A protein surface made of the end of a short helix, neighbouring loops and small stretches of strand poses an awkward chemical problem. Many of its side chains are small or polar, and its exposed peptide groups are already well served by water, so a binder must replace the hydrogen bonds it displaces while finding what nonpolar surface it can. The site considered here, on a DUF4136 domain-containing protein from Nitrospira, is of this kind, and the binder is a nanobody (VHH) of 126 residues. The structures are predictions, and every outcome is computed from them rather than measured.

Target sequence: MNQALRFAWALAVLLCLSSGCTSTMTVEANGSRKTDQPLPPHVTFAVFPTTEVEKDLAFPAYARLVARKLTEQDYKETEPTVAKLGVYLAYGVREQAADVQTSVAQSPSSYTSGSGGTGGYGTTASSAPAAGFRRYVSQVVVVVADLPQSRAAGSVVELWRGQAQTAGPIKDLSALAPLLIEAAFRHFGDETPHTVRHTFSEEEISKLRESP

Starting nanobody: EVQLVESGGGLVQAGDSLRLSCTASGRITSSHAIAWFRQAPGKEREFVSVIRRSIGLIDYADSVRGRFSISADSAKNTVYLQMNSLKPEDTAVYYCAVGGRIKQKGVRLPSSYDHWGQGTQVTVSS

The predicted pose of the binder on its target:
Amino acid sequence: MNQALRFAWALAVLLCLSSGCTSTMTVEANGSRKTDQPLPPHVTFAVFPTTEVEKDLAFPAYARLVARKLTEQDYKETEPTVAKLGVYLAYGVREQAADVQTSVAQSPSSYTSGSGGTGGYGTTASSAPAAGFRRYVSQVVVVVADLPQSRAAGSVVELWRGQAQTAGPIKDLSALAPLLIEAAFRHFGDETPHTVRHTFSEEEISKLRESP
Amino acid sequence: EVQLVESGGGLVQAGDSLRLSCTASGRITSSHAIAWFRQAPGKEREFVSVIRRSIGLIDYADSVRGRFSISADSAKNTVYLQMNSLKPEDTAVYYCAVGGRIKQKGVRLPSSYDHWGQGTQVTVSS
């Protein structure tokens, strides 16, 4: 075993690391403007939960991620009662419905077939897939509103709306929130005619999760 | 059906502080307007303070501004009225009220509110 073999082994390890040993995540995002006017630049803001998440103990952590995206764009966080912009945050995870075509992945405990493949009988029509085959859709929605106008009207006056979502095996929103918020804010204040796909490398994911 | 329960009233001396609580038994969200009104003997019910968290709305009657502070605890479904530097003129029955979709100009009107508590007595002696 000589220098040529050691070089070939080192080269094979490098190619594995660079060509297919890393994982990526894809997030779909868009933005929609609700007025003809651009968002006022550099004004004060406050972050609000929507009613869906207002009792969620995790909300403050996600709100901090959102607030940082805005302060990076020279907006200033202030008290809700005097802020010019309201930044409303909603989020959630839903399970995707199982497709009947995925029945080959059925767990043994849910299988009750009586006769042939086409004539199979199941006394319990449970659609619950086996553990490890579930897919989840995780979503973040960000709404930017004019707070003075919202107070006057008694309802939220939207200026811009963005969203980001991803589907996959991860149920834990806290693992995905930094990516979803980043993807949504890439379209901040903009109108996107179509959904935009964002691909995150393992390095980008790690960097986004390290932020406070 | 929404029910509101006030608590924390009592007899205190001028200059003292009290904190009133309004706890809702029904579903109350940050989009609801929650207000305090008070009624002294022989007088009409008057506005004290309002909070609507979903749009960052807080307002006070001029007679209490700077002395009273309204806040909310969404986890406990409760709104608080912190009353500092109490005066004999603050003696009244204090009512909690809830409404939705109230414009800022209407938040001081009792008619804007759909549900009312039973009231809690506050008495301030000189």
């Amino acid at each position: 075993m000589n220098q040529a073999l050691r070089f070939a082994w080192a080269l094979a390890v490098l190619l594995c690391l660079s060509s297919g040993c890393t994982s990526t995540m894809t997030v779909e995002a868009n933005g929609s403007r609700k007025t003809d006017q651009p968002l006022p630049p550099h004004v004060t803001f406050a972050v609000f939960p929507t009613t869906e998440v207002e009792k969620d103990l995790a909300f403050p952590a996600y709100a901090r991620l959102v607030a940082r995206k805005l302060t990076e764009q020279d907006y200033k966080e202030t008290e809700p009662t005097v802020a010019k912009l309201g930044v409303y945050l909603a989020y959630g995870v839903r399970e995707q419905a199982a497709d009947v075509q995925t029945s080959v992945a059925q767990s043994p405990s849910s299988y009750t077939s009586g006769s042939g493949g086409t004539g199979g009988y199941g006394t319990t029509a449970s659609s619950a897939p086996a553990a490890g085959f579930r897919r989840y859709v995780s979503q973040v929605v960000v709404v930017v509103a004019d707070l003075p106008q919202s107070r006057a009207a008694g309802s939220v006056v939207e200026l811009w709306r963005g969203q980001a979502q991803t589907a996959g095996p991860i149920k834990d929103l806290s693992a995905l929130a930094p990516l979803l918020i980043e993807a949504a804010f890439r379209h901040f204040g903009d109108e996107t005619p179509h959904t935009v796909r964002h691909t995150f490398s393992e390095e980008e994911i790690s960097k986004l999760r390290e932020s406070p | 059906e929404v029910q509101l329960v006030e608590s924390g009233g009592g007899l205190v001396q001028a200059g003292d502080s009290l904190r009133l609580s309004c706890t809702a038994s029904g579903r109350i969200t940050s989009s609801h307007a929650i207000a305090w009104f008070r009624q002294a003997p022989g007088k009409e019910r008057e506005f004290v303070s309002v909070i609507r968290r979903s749009i960052g709305l807080i307002d006070y009657a001029d007679s209490v501004r700077g002395r009273f502070s309204i806040s909310a605890d969404s986890a406990k479904n409760t709104v608080y009225l912190q009353m500092n530097s109490l005066k004999p003129e603050d003696t009244a029955v204090y009512y909690c009220a809830v409404g939705g979709r109230i414009k800022q100009k209407g938040v001081r009107l009792p008619s804007s509110y759909d549900h009312w508590g039973q009231g809690t007595q506050v008495t301030v002696s000189s």

Residues are numbered sequentially along each chain, without an antibody numbering scheme. On the target, Leu147 and Ser150 to Ala153 are helical, and Gly154 to Val156 form the loop that follows. Phe48 and Tyr88 lie in strands, while Thr51, Glu54, Lys55, Pro80 and Thr81 lie in other loops.

In the starting model, all three complementarity-determining regions (CDRs) of the nanobody reach this surface. CDR1 meets target Thr51 and Glu54, CDR2 spans Thr81, Tyr88 and the end of the helix, and CDR3 lies against Arg151 and Ala153. Each variant is made from the best design so far, called the incumbent, and is compared with it.

The CDR3 mutation R101V scores below the starting design. Binder Arg101 only grazes target Gly154, and valine keeps no steady contact at all. Nearby, binder Gln104 shifts its packing from target Arg151 to Ala152. A short, branched residue may therefore alter how the loop presents its other side chains, even at a position with little direct contact. Arginine is retained.

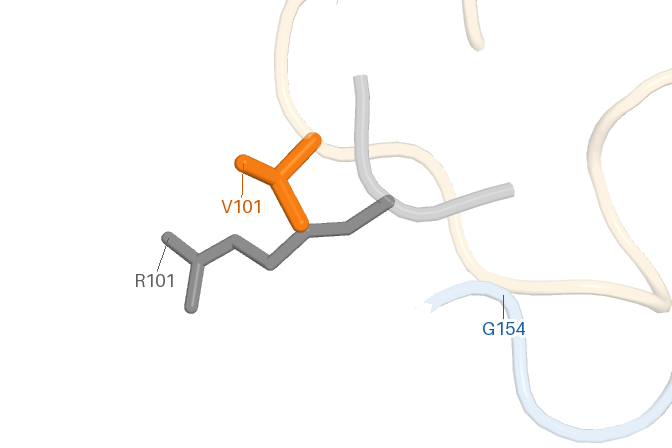
R101V beside target Gly154, with the old side chain in gray, the new one in orange and the target in blue. These views use one predicted model apiece and draw its polar contacts as dashes; a bond that most other predictions lack is treated as absent in the text.

R53D, in CDR2, is far inferior by the score. Binder Arg53 makes only glancing contact with target Phe48 and Glu54, yet the aspartate variant cannot be placed on the target with confidence. The mutation turns a positive charge into a negative one near the carboxylate of Glu54, so repulsion is a plausible cause, although there is no reliable complex in which to examine it.

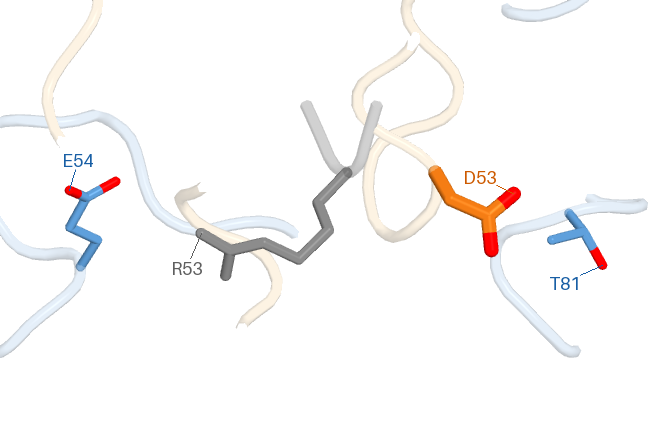
R53D with target Glu54 and Thr81.

At the next position, S54V scores far below the incumbent. Binder Ser54 is linked to target Tyr88 by a backbone hydrogen bond, and with valine no dependable binding arrangement emerges. Valine removes the hydroxyl and adds a branch close to the main chain. Either change might disturb a turn that has to approach the target closely.

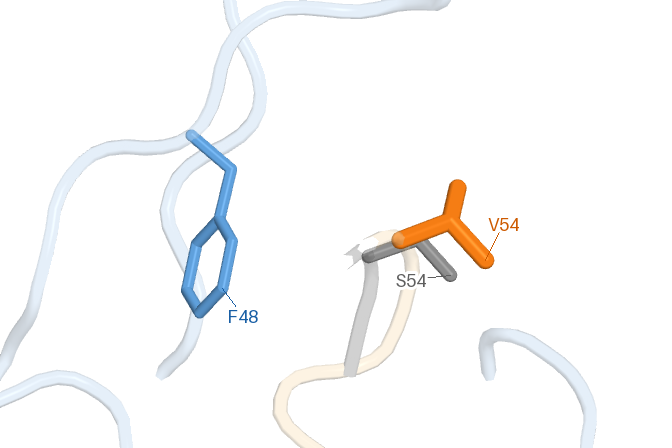
S54V with target Phe48.

The variant I55Y is far inferior to the incumbent by the score. Ile55 of CDR2 rests against target Ser150 and Arg151 and makes a backbone hydrogen bond to Arg151, combining nonpolar and polar contact at the helix end. With tyrosine, the placement of the nanobody becomes uncertain. The likely reading is that a space suited to a compact aliphatic group cannot accept a long, rigid phenol.

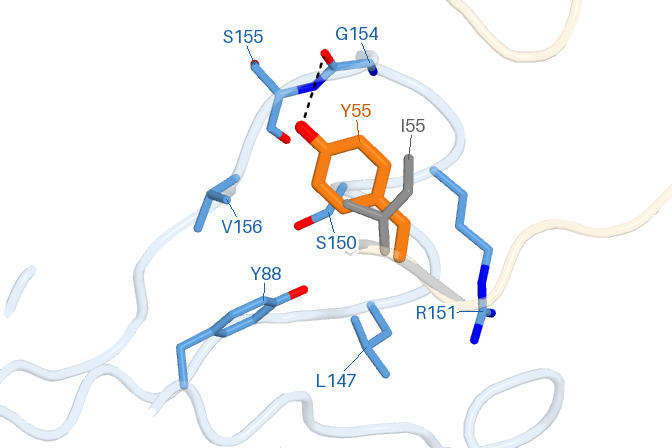
I55Y among target Tyr88, Leu147, Ser150, Arg151, Gly154, Ser155 and Val156.

In CDR3, Q104Y falls far below the incumbent in score. Binder Gln104 lies against target Arg151, and their main chains share a hydrogen bond. The tyrosine variant yields no trustworthy complex. Tyrosine has the same backbone groups and often pairs well with arginine, but here its ring may prevent the close approach that a flexible glutamine allows.

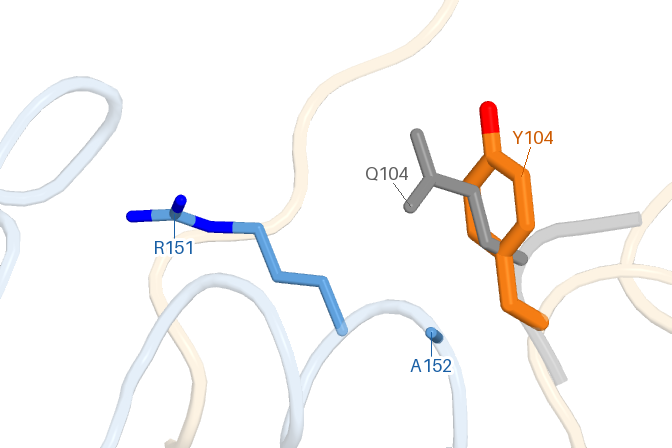
Q104Y with target Arg151 and Ala152.

R52G gives a score far below that of the incumbent. Arg52 of CDR2 both hydrogen bonds to the backbone of target Gly154 and packs against that residue. Once the side chain is removed, the prediction no longer settles on a convincing orientation. The loss of these contacts could be responsible, as could the extra freedom that glycine gives the loop.

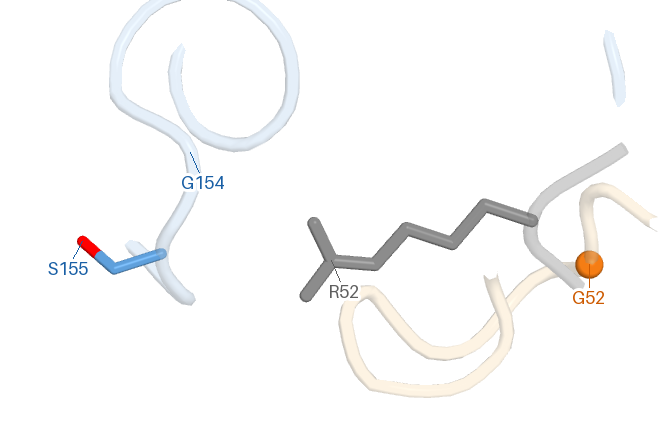
R52G with target Gly154 and Ser155.

By the score, the CDR1 mutation S31L is far inferior. Binder Ser31 scarcely reaches target Thr51, whereas leucine packs against it, and no loss is seen elsewhere. The contacts do not explain the result, but they show that added nonpolar contact need not improve a design.

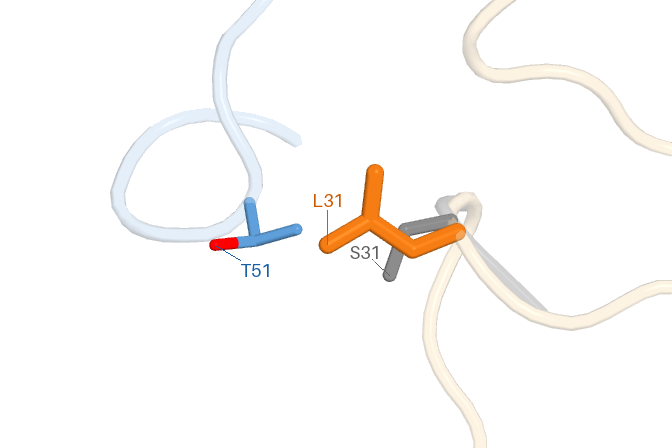
S31L with target Thr51.

I102L, an exchange of isomers in CDR3, scores below the incumbent. Both side chains merely brush target Gly154, and the differences appear elsewhere. Binder Arg53 gains a salt bridge with target Glu54, but binder Arg52 stops packing against Gly154, Ile55 stops packing against Arg151, and Gln104 loses its main-chain hydrogen bond with Arg151. Moving the branch point seems to loosen the fit around the helix end, at a cost that the new ion pair does not repay.

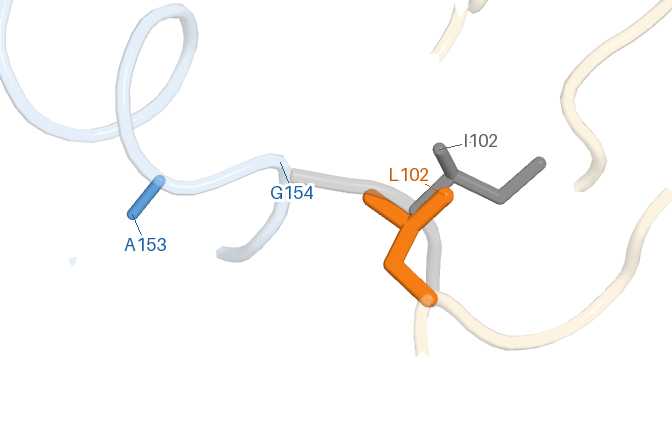
I102L with target Ala153 and Gly154, the old binder superimposed on the new pose.

K103Y is far inferior by the score. Lys103 of CDR3 lies against target Ala153, a contact to which the methylene groups of lysine are well suited. No reliable pose is found for the tyrosine variant. The ring may fit poorly over so small a residue, or the positive charge may matter, and this variant cannot separate the two possibilities.

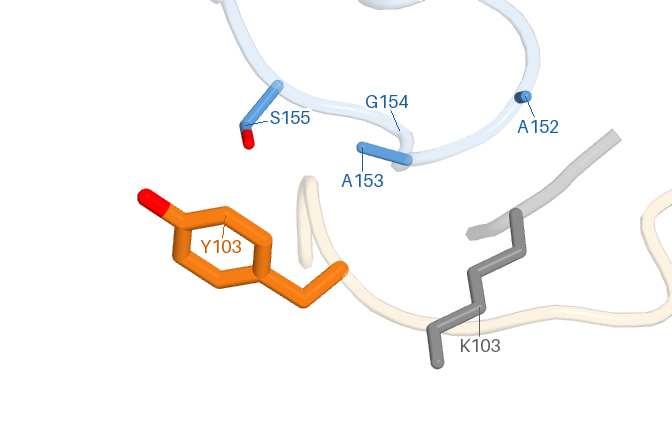
K103Y laid onto the earlier design's pose, with target Ala152, Ala153, Gly154 and Ser155.

The CDR2 variant S54T scores below the incumbent, which is still the starting design. Threonine preserves the backbone hydrogen bond to target Tyr88, so the contacts alone offer no explanation. The comparison with valine is more informative: both residues branch at the β-carbon and both are inferior to serine, but threonine, which keeps a hydroxyl, costs less. This suggests a preference for a side chain that is both small and polar.

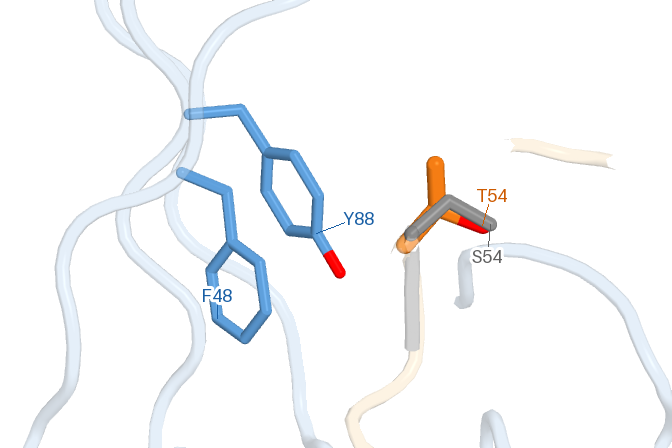
S54T with target Phe48 and Tyr88.

R52Q scores above the starting design and becomes the incumbent. Glutamine keeps the hydrogen bond to the backbone of target Gly154, although it gives up the packing that arginine made there. In CDR3, binder Gln104 gains a main-chain hydrogen bond with target Ala152. A shorter, neutral side chain may satisfy Gly154 while letting the neighbouring loop settle against the helix. Taken with R52G, the result suggests that this position needs hydrogen bonding more than it needs the bulk or charge of arginine.

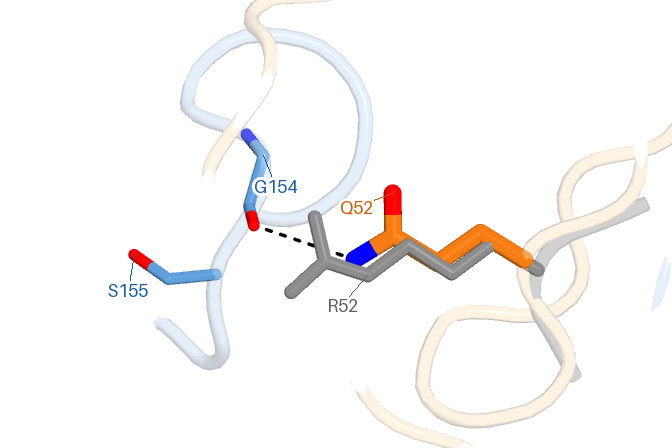
R52Q with target Gly154 and Ser155.

Added to that design, G106E is superior by the score, and the incumbent becomes R52Q/G106E. Neither glycine nor glutamate at this CDR3 position makes lasting contact with the target, so the interface contacts do not account for the gain. Replacing glycine could restrict the loop to a useful shape, or the negative charge could offset the several basic residues of CDR3. Both ideas remain conjecture.

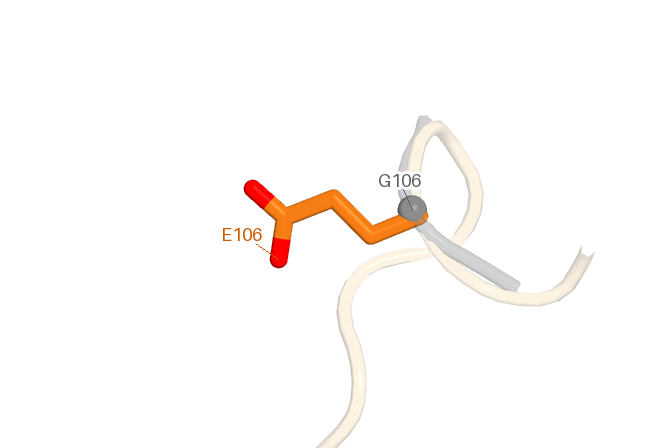
G106E, with no target residue near enough to be drawn.

L109K scores about level with the incumbent and is not carried forward. This CDR3 position has no persistent contact with the target as either leucine or lysine. Its tolerance of a switch from nonpolar to charged is consistent with a side chain that lies outside the interface.

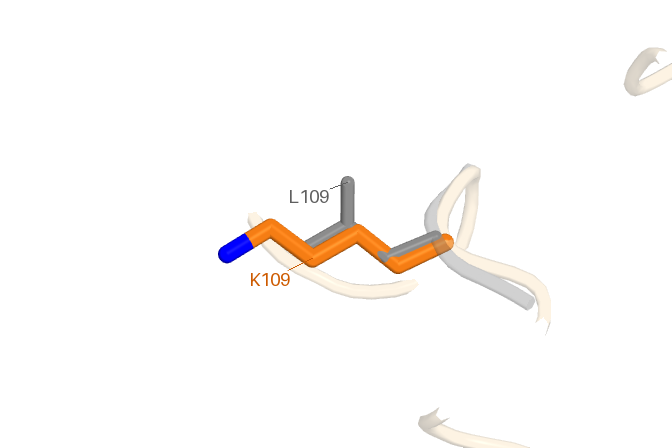
L109K, with no target residue within drawing range.

The CDR1 mutation T29I leaves the score essentially unchanged, and the incumbent stands. Binder Thr29 packs against target Thr51, whereas isoleucine holds no steady contact, and binder Arg27 comes near the like charge of target Lys55. Both changes look unfavourable, yet they carry no evident net cost, which suggests that the packing at position 29 contributes little.

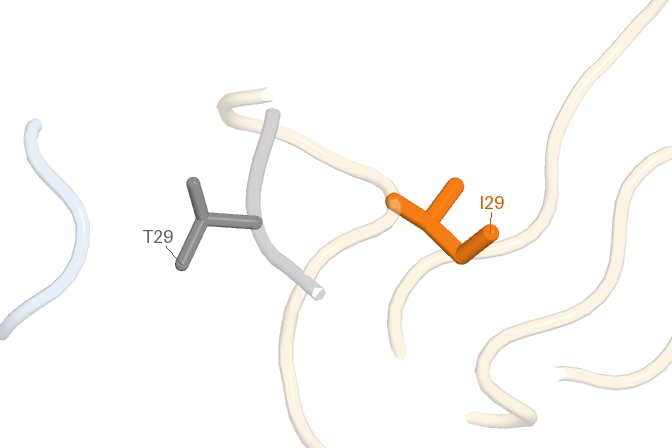
T29I, with the old binder superimposed on the new pose and no target residue close enough to show.

With I58F, the score drops far below that of the incumbent. Isoleucine and phenylalanine at this CDR2 position both sit against target Thr81, so the pattern of contacts leaves the loss unexplained. A broad, flat ring may simply match this part of the surface less well than a branched aliphatic group.

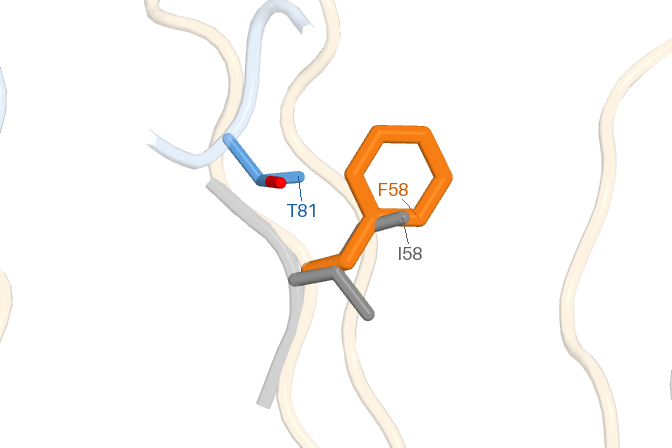
I58F with target Thr81.

The reversion Q52R, which leaves binder Glu106 in place, is far inferior to the incumbent by the score. Arginine keeps the hydrogen bond to the backbone of target Gly154 and recovers its packing there, evidently without net benefit. The comparison isolates position 52 and shows that glutamine is preferred whether residue 106 is glycine or glutamate.

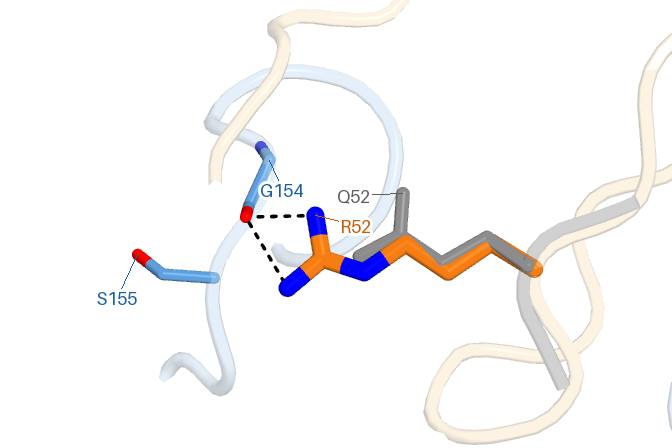
Q52R with target Gly154 and Ser155.

G56L, in CDR2, scores far below the incumbent. Leucine retains the backbone hydrogen bond that binder Gly56 makes to target Arg151 and adds packing against Phe48, Pro80 and Leu147. Binder Ile55 also gains contact with target Val156, and binder Lys103 with Ala152. In CDR1, however, Thr29 leaves target Thr51 and Ser30 loses its hydrogen bonds to Glu54. The added bulk appears to tilt the nanobody, reaching a hydrophobic patch at the expense of the CDR1 contacts.

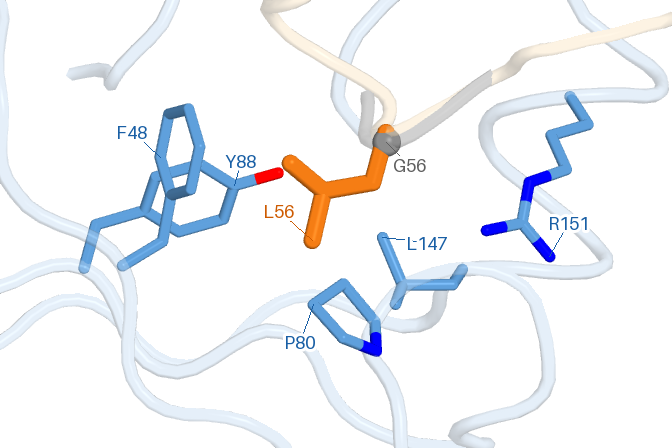
G56L with target Phe48, Pro80, Tyr88, Leu147 and Arg151, the old binder laid onto the new pose.

At the same position, G56H is far inferior by the score. Histidine keeps the backbone hydrogen bond to target Arg151 and leans on Phe48, while binder Ile55 again reaches Val156. The same contacts of binder Thr29 and Ser30 disappear. Since chemically different side chains produce the same loss, the probable requirement is the small size or backbone freedom of glycine. T29I gives up the Thr51 contact without evident penalty, so the bonds from Ser30 may be the more important casualty, although no variant tests them alone.

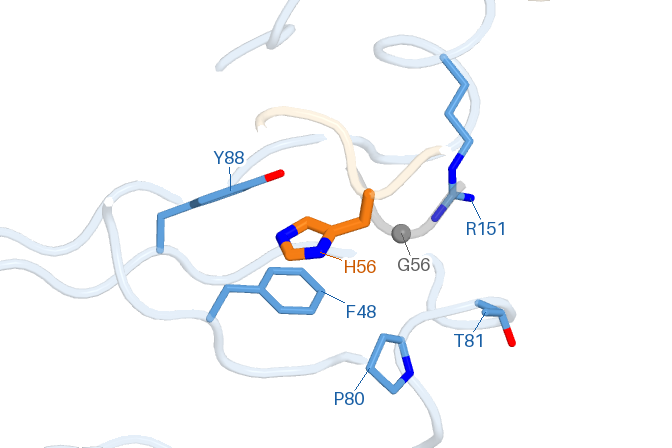
G56H with target Phe48, Pro80, Thr81, Tyr88 and Arg151.

The best design overall is R52Q/G106E. It scores far above the starting nanobody, and its interface is predicted with confidence.

Final nanobody: EVQLVESGGGLVQAGDSLRLSCTASGRITSSHAIAWFRQAPGKEREFVSVIQRSIGLIDYADSVRGRFSISADSAKNTVYLQMNSLKPEDTAVYYCAVGGRIKQKEVRLPSSYDHWGQGTQVTVSS

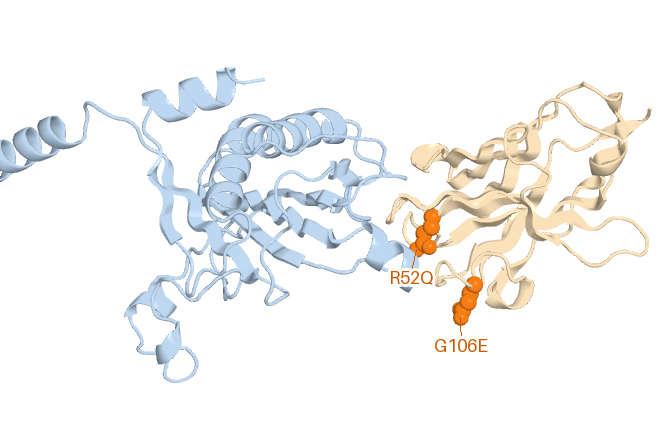
The whole final complex, with the target in pale blue, the binder in pale orange and the side chains that differ from the start, Gln52 and Glu106, as orange spheres.

The predictions favour a binder that fits closely around the end of the target helix and relies heavily on hydrogen bonds involving the backbone. CDR2 carries much of this interface. Of the residues tried, position 52 does best with a neutral glutamine bonding to target Gly154, position 54 with a small, polar serine at Tyr88, and position 56 with glycine at Arg151. Compact aliphatic side chains suit position 55, which in the final model covers target Ser150, Arg151, Gly154 and Ser155, and position 58, which meets Thr81. In CDR3, the flexible Lys103 lies against target Ala153, and Gln104 pairs its main chain with those of Arg151 and Ala152. CDR1 adds the hydrogen bonds from Ser30 to target Glu54. Away from the target, glutamate is favoured over glycine at binder position 106, while positions 29 and 109 tolerate the substitutions tried.

The predictions disfavour aromatic replacements at binder positions 55, 58, 103 and 104, added bulk at 31 and 56, β-branching at 54, and removal of the side chain at 52. They also argue against an acidic residue at position 53, near target Glu54, and for keeping binder Arg101 and Ile102 despite their slight contact. At this site, extra packing is a poor guide to predicted binding, and the favoured designs are those that preserve the hydrogen bonding of all three loops together.